# Designing a minibinder against a bacterial nucleic acid-binding protein

The target is a bacterial nucleic acid-binding protein: MPIKHVIINASPLITLYKSKLADLLPQLFGQVNVPPAVWREVTACKDDIAAQSLPQATWANQLETITIDPKVSAWDLGAGESEVLSYALAHSDYTALLDDTAARRCAVSLKIPTLGTGGINVFAKRRGIIPSVAEPIQSLQNAGLWLSESLVQLLKQQAGE

The starting minibinder: NPSEEDVYQVLMYIMFDFFDENGPEESLRQVREFLEEHGPDNKELLEEFEEVLESLVRRREEQ

Predicted complex (target, then binder):
Amino acid sequence: MPIKHVIINASPLITLYKSKLADLLPQLFGQVNVPPAVWREVTACKDDIAAQSLPQATWANQLETITIDPKVSAWDLGAGESEVLSYALAHSDYTALLDDTAARRCAVSLKIPTLGTGGINVFAKRRGIIPSVAEPIQSLQNAGLWLSESLVQLLKQQAGE
Amino acid sequence: NPSEEDVYQVLMYIMFDFFDENGPEESLRQVREFLEEHGPDNKELLEEFEEVLESLVRRREEQ
């Protein structure tokens, strides 16, 4: 089953804009769904490139109010992460794009499919959208995404590099 | 040595890439191969991911 619907947390969105990789999102997924708490967080600091860019993004679907599932709230995650995971839990054809370790653990326990920001570059390379993952991964790290050296090596290996 | 979190992230990409292109049996084979190469210490994580993969297969079959 191809990934048809993605719901995104704030950190991946901010990082992708800072690294100049946000254009990968529509190329990979078409429309990307943004929860209300995520939209508020991304647009809160008006000087940031993400805050200025997100309202102009035709591929970004701003979602309405999301009810937080008790199974998600038990994990005490941030507001954006809670909305992402609650929505994906309720909609089985959605994949959550998020980076926080606790949020990913919650997703595994609830059998919610997830993607991380670093790893979307592997997907983009395999679809022929970008020629390699090394430079995009470096751009994400320069933008503040922490990726362990071992994760970087595993991602490169999966990309055939 | 990769952490469980590192292995988990990569497993998700393997699962989706091969599931979409090659179907559920090849996806599971690739997940197992990755874990054999990188994670004998990740046995509990393998069990968790096998359950995730089974759930995705069931959702696809229900359509």

All structures and binding outcomes here are computed, not measured.

## Step 1: D6F

Is the D6F variant a stronger or weaker binder than the starting design?

Prediction: Weaker. Binder Asp6, on helix 1, hydrogen-bonds to target Ser148 and Ser150 and rests against Leu151. A phenylalanine ring cannot make those bonds, which may explain the loss, although the variant's placement is uncertain. Asp6 stays.

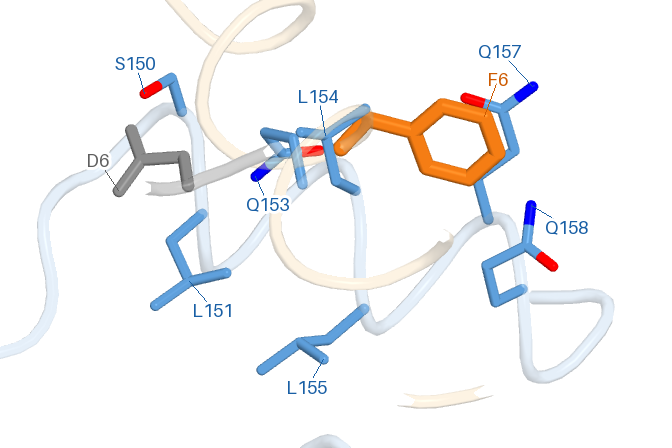
D6F overlaid on the earlier pose near target Ser150 and Leu151, with the old side chain gray, the new one orange and target residues blue. Dashes in these pictures mark polar contacts in a single prediction; the discussion ignores those that don't recur across predictions.

## Step 2: Y13I, D20L, R59W

Suppose Y13I, D20L and R59W enter the binder. What happens to its binding?

Prediction: Probably little change. Originally, binder Tyr13 lies against target Leu115 and Gly119 and bonds to the Gly116 backbone. Binder Asp20 meets target Met1 and Pro2, and binder Arg59 meets target Ser92. Without a reliable model of the new complex, the tolerance is unexplained. The starting design stands.

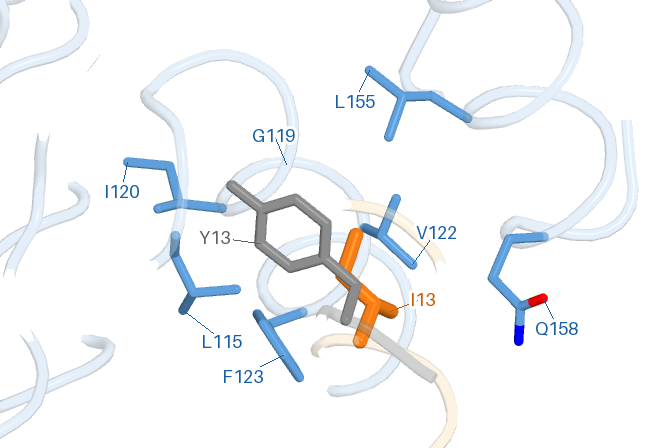
Y13I near target Leu115, Gly119 and Phe123.

## Step 3: F34M

True or false: F34M costs the binder some binding.

Prediction: True. Binder Phe34, on helix 2, leans on target Leu154. Flexible methionine may cover that leucine less well than a rigid ring, but its contacts are uncertain. Phe34 stays.

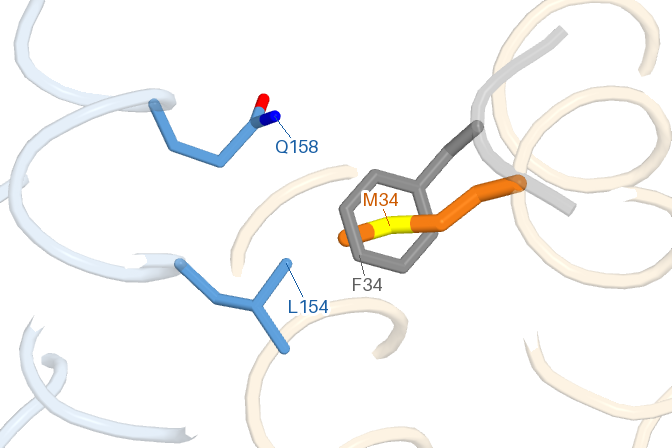
F34M beside target Leu154 and Gln158.

## Step 4: D6S, V10Q, D17E

Do D6S, V10Q and D17E make a stronger or weaker binder?

Prediction: Weaker. The replacements shorten the binder's hydrogen-bonding Asp6, put a polar group where its Val10 meets target Leu154 and Gln158, and lengthen the acid paired with target Arg126. Any could be responsible, and the new arrangement is unclear. All are dropped.

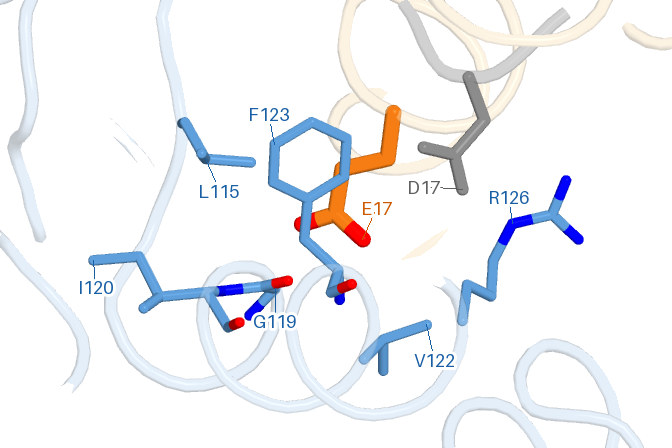
D17E near target Phe123 and Arg126.

## Step 5: M12L, D17A, H38V

Suppose the binder takes M12L, D17A and H38V. How does binding respond?

Prediction: It probably changes little. Binder Met12 touches target Thr114, and leucine keeps that position hydrophobic. The other replacements remove the groups that form a salt bridge with target Arg126 and a hydrogen bond with Gln157. Those bonds may be dispensable, or effects may cancel; no dependable structure settles it. None is kept.

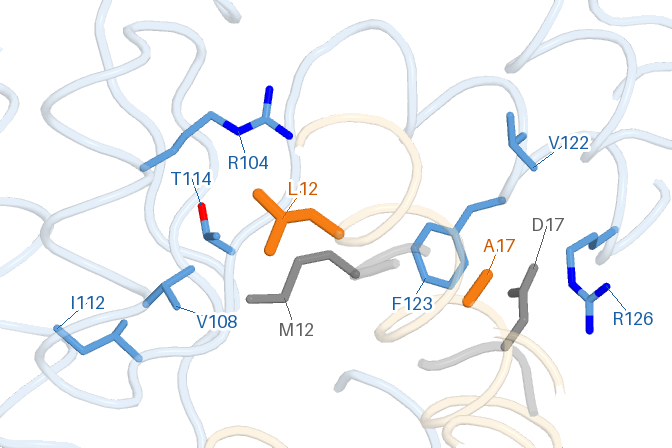
M12L and D17A with target Thr114, Phe123 and Arg126.

## Step 6: E4Y, F18L, E48T

True or false: E4Y, F18L and E48T weaken the binder's hold.

Prediction: False; binding is retained. Binder position 4 trades a salt bridge with target Arg105 for contact with Val108, position 48 shifts from target Val108 to Lys111, and position 18 has no stable partner either way. Binder Asp6 loses its bond to target Ser150 but pairs with Arg104. These exchanges seem to balance, and the starting design stays.

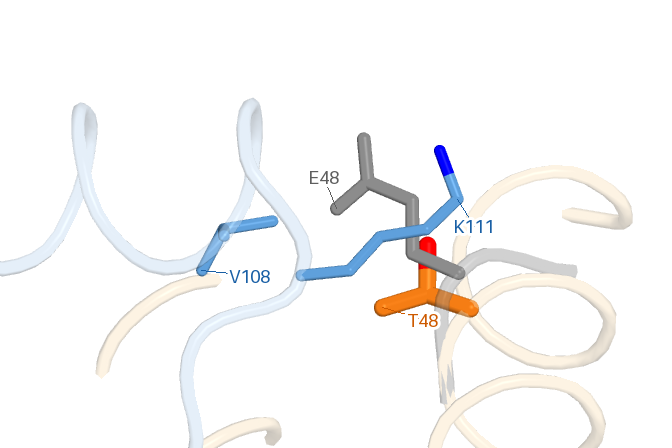
E48T near target Val108 and Lys111, with the old binder overlaid on the new pose.

## Step 7: P2N, V52W, Q63V

Is the binder stronger or weaker with P2N, V52W and Q63V?

Prediction: Weaker. Binder Pro2 touches target Leu154, binder Val52 on helix 3 touches target Lys111, and binder Gln63 has no lasting contact. Losing proline's nonpolar ring or adding tryptophan's bulk could hurt, but the variant cannot be placed reliably. It is set aside.

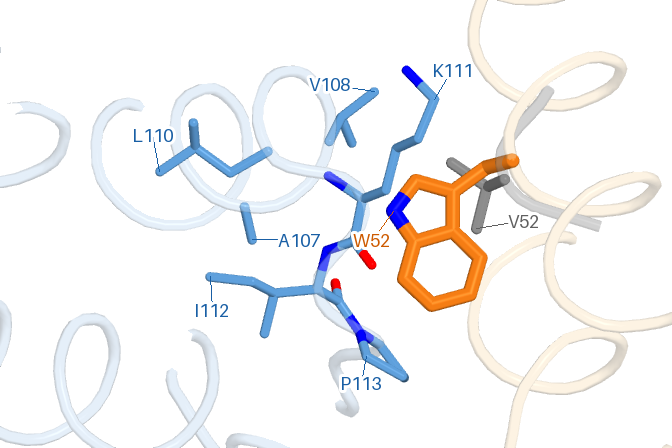
V52W overlaid on the earlier pose near target Val108, Lys111 and Pro113.

## Step 8: Q9W

Suppose Q9W is introduced. What happens to binding?

Prediction: It probably weakens. Binder Gln9 sits against target Arg104 and Leu151. Tryptophan's broad double ring may fit this space poorly, though its position is unresolved. The replacement is dropped.

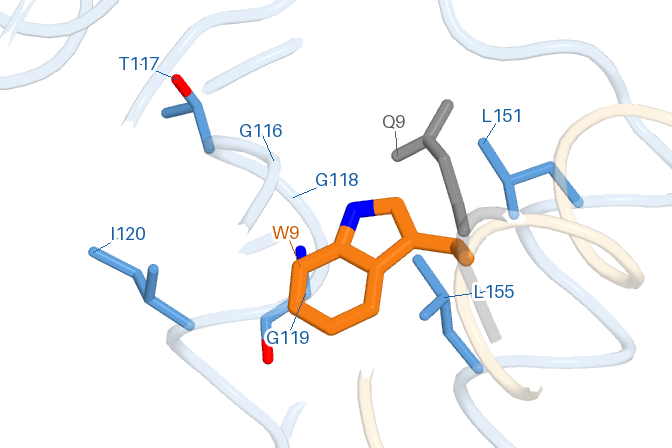
Q9W overlaid on the earlier pose near target Gly116, Thr117 and Leu151.

## Step 9: D6N, M12I, R60W

True or false: D6N, M12I and R60W cost the binder some binding.

Prediction: True. The replacements neutralize binder Asp6, add branching beside target Thr114 and put a large ring where arginine meets target Met1. The new contacts are uncertain. Every variant lacking Asp6 fares worse, which suggests it matters, but this step does not isolate it. None is kept.

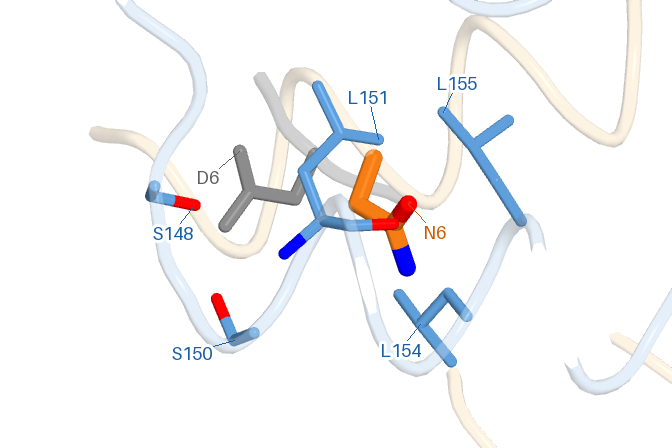
D6N overlaid on the earlier pose near target Ser148 and Ser150.

## Step 10: F16V

Is the F16V variant a stronger or weaker binder than the best design so far?

Prediction: Stronger. Binder Phe16, on helix 1, contacts target Ile3, Thr95 and Leu115, while valine keeps Leu115. A smaller hydrophobic group may let the helix settle more comfortably, though the contacts alone do not explain the gain. F16V is carried forward.

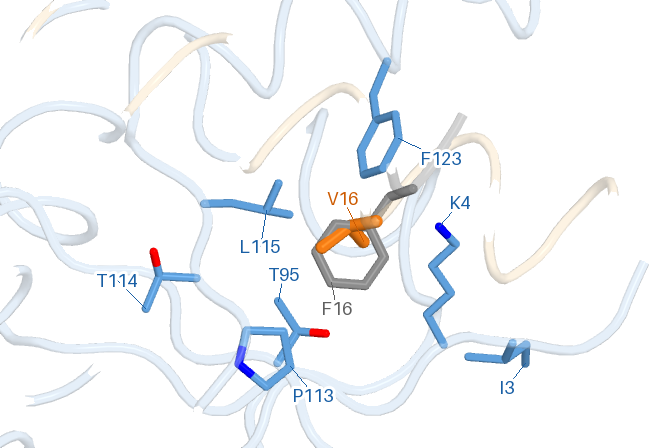
F16V among target Ile3, Thr95 and Leu115.

## Step 11: D17T

Suppose D17T is added. What becomes of binding?

Prediction: It likely improves. Binder Asp17 touches target Phe123 and forms a salt bridge with Arg126. Threonine gives up the charge but nestles against both, while binder Asp20 gains contact with target Pro2 and Ile3. A compact, partly nonpolar side chain plausibly suits the aromatic neighbor better. D17T is kept.

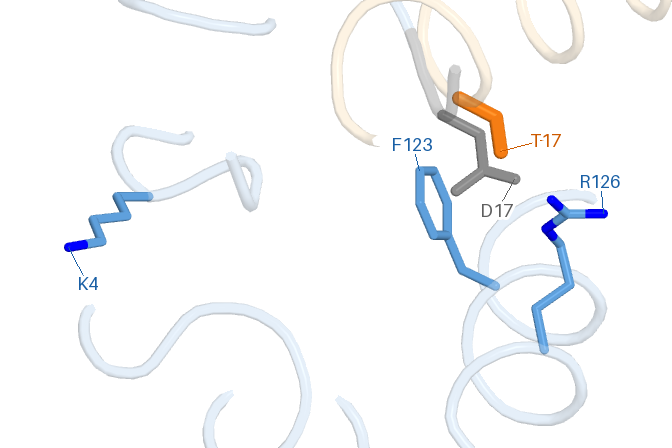
D17T beside target Phe123 and Arg126.

## Step 12: E4S

True or false: E4S reduces binding.

Prediction: False; binding holds about level. Binder Glu4 forms a salt bridge with target Arg105, whereas serine finds no regular partner. The bridge apparently adds little, as is common where water competes for the charges. Glu4 stays.

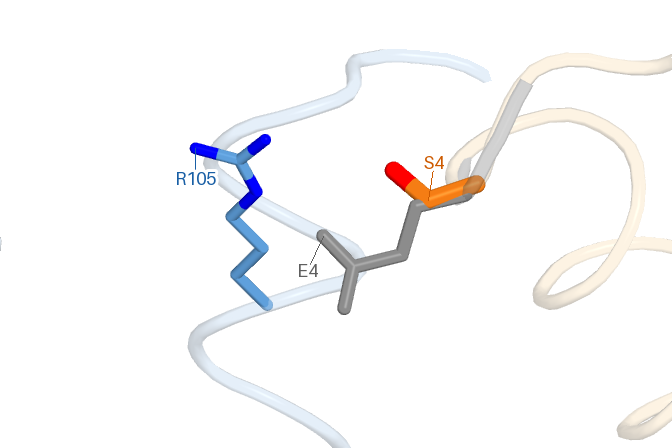
E4S with target Arg105.

## Step 13: Q9Y

Does Q9Y give a stronger or weaker binder than the best design so far?

Prediction: Much stronger. Binder Gln9 hydrogen-bonds to target Arg104 and touches Leu151. Tyrosine loses that bond but still touches both residues, reaches target Gly116 and Leu155, and hydrogen-bonds to the backbone of Thr117, Gly118 and Gly119.

Backbone groups at the start of a helix, as here, often lack partners. The ring probably fills the space while delivering its hydroxyl to them, something tryptophan cannot offer. Q9Y is carried forward.

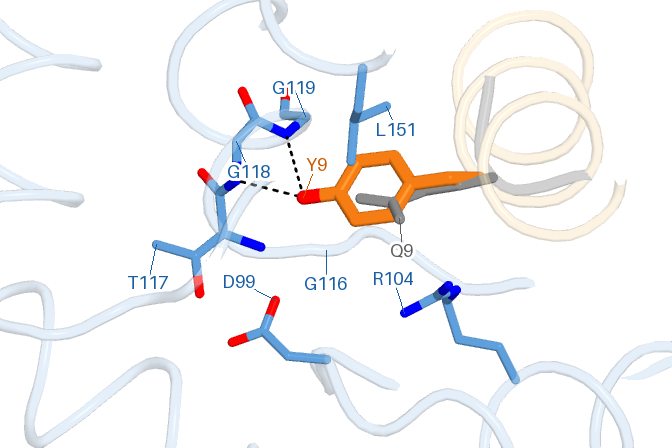
Q9Y with target Arg104, Thr117, Gly118 and Gly119.

## Step 14: R59V

Suppose the binder receives R59V. What happens to its binding?

Prediction: Probably very little. Binder Arg59, on helix 3, bonds to the backbone of target Ala88 and Lys111 and touches Ser92. Valine simply rests against target Ser92 and Asp93, while binder Thr17 gains hydrogen bonding to target Arg126, perhaps compensating. Arg59 stays.

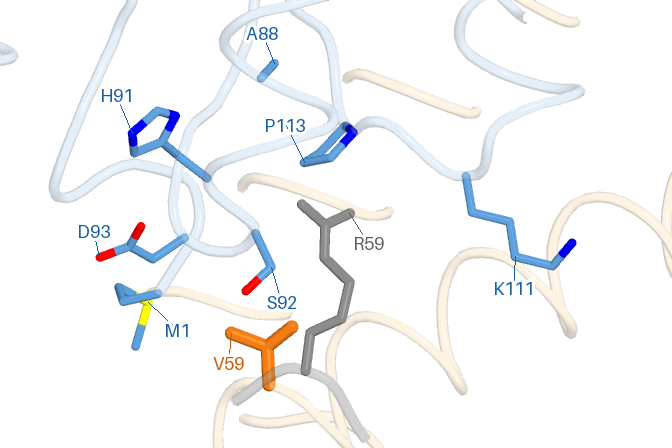
R59V near target Ala88, Ser92, Asp93 and Lys111.

## Step 15: T17W, E21D, E37S

True or false: T17W, E21D and E37S cost the binder some binding.

Prediction: True, and the loss is large. Binder Trp17 touches target Phe123, Arg126 and Arg127, but shortening binder Glu21 removes its salt bridges to those arginines. Binder position 37 loses only a glancing contact with target Gln157, and binder Tyr13 leaves target Leu115. Crowding, lost charge pairing or both may be responsible. All are dropped.

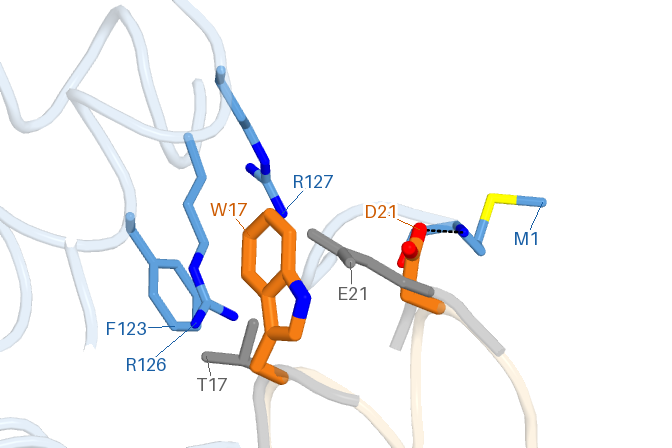
T17W and E21D near target Phe123, Arg126 and Arg127.

## Step 16: M12Q, T17I, D20A

Is the binder stronger or weaker with M12Q, T17I and D20A?

Prediction: Stronger. Where binder Met12 touches target Val108 and Pro113, glutamine meets Val108 and Thr114 and hydrogen-bonds to both the side chain and backbone of Arg104. Binder Ile17 extends its position's hydrophobic contact to target Leu115. Binder Ala20 gives up a salt bridge with target Arg127 but keeps the backbone bond to Met1.

Both new bonding and added nonpolar contact may contribute, and no replacement can take sole credit. All are carried forward.

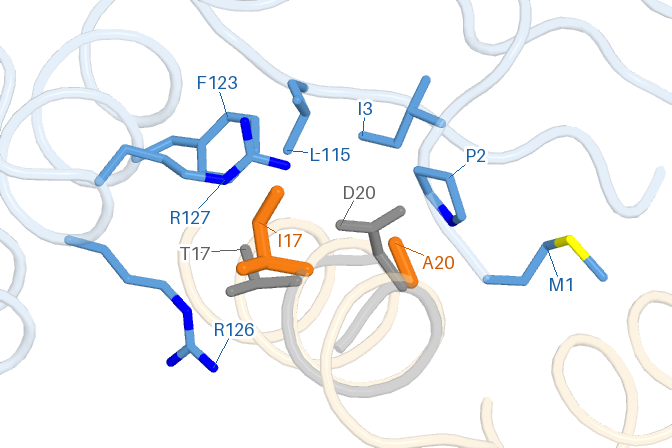
D20A and T17I with target Met1, Ile3, Leu115 and Phe123.

## Step 17: S55A

Suppose S55A is introduced. How does binding change?

Prediction: Probably hardly at all. Serine and alanine at binder position 55 both touch target Lys111, so the hydroxyl seems unimportant. Ser55 stays.

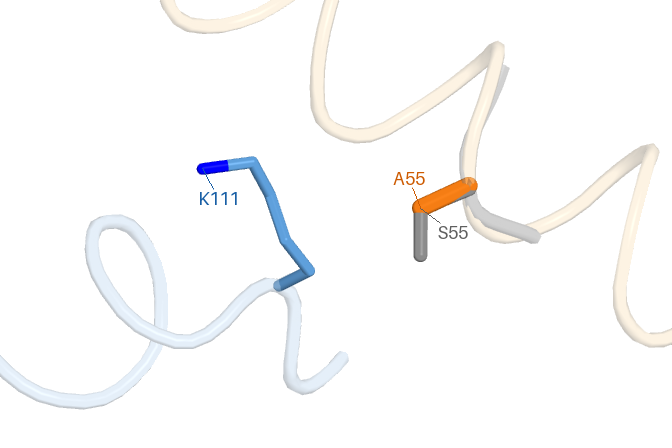
S55A beside target Lys111.

## Step 18: E5D, Y8F, H38Y

True or false: E5D, Y8F and H38Y weaken binding.

Prediction: False; binding improves. Binder Asp5 remains against target Thr101 and adds a salt bridge with Arg105. Binder Phe8 preserves contact with target Arg105 and Val108, while binder Tyr38, like histidine, touches target Leu154 and bonds to Gln157. The bridge is the visible difference, but either ring change could also help. All are kept.

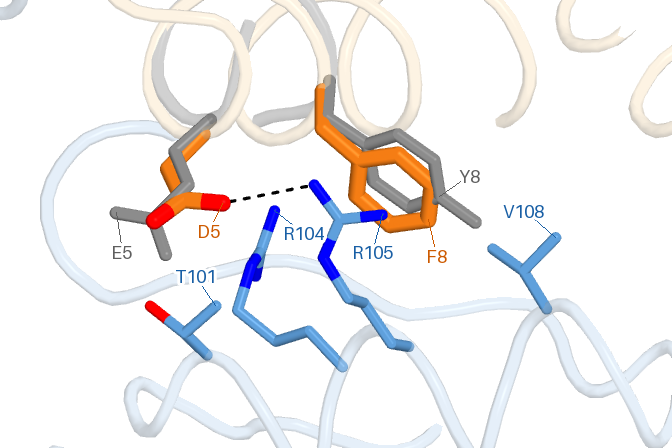
Y8F and E5D near target Thr101, Arg105 and Val108.

## What this target wants from a binder

The overall best design, predicted to bind far better than the start, carries E5D, Y8F, Q9Y, M12Q, F16V, D17I, D20A and H38Y: NPSEDDVFYVLQYIMVIFFAENGPEESLRQVREFLEEYGPDNKELLEEFEEVLESLVRRREEQ

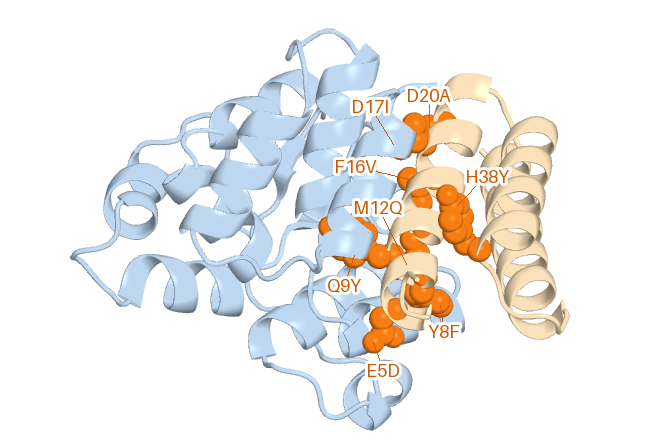
The final complex, with the target pale blue, the binder pale orange and side chains that differ from the start as orange spheres.

The predictions favor an interface carried by binder helix 1. Its clearest preference is tyrosine at position 9, bonding to the target backbone at Thr117 and Gly118. They also favor aspartate at 6 for target Ser148 and Ser150, a small hydrophobic residue at 16 for target Leu115, and a compact, uncharged one at 17 for target Phe123. On helix 2, phenylalanine at 34 suits target Leu154.

Support for binder Asp5, Phe8, Gln12, Ile17, Ala20, Glu21 and Tyr38 comes only from grouped replacements, while positions 4, 55 and 59 tolerate the changes tried.

The predictions argue against phenylalanine at binder position 6, tryptophan at 9 and methionine at 34 and, less certainly, against tryptophan at 17 or 52 or a shorter acid at 21. Overall, they favor close fit and well-placed hydrogen bonds over added bulk.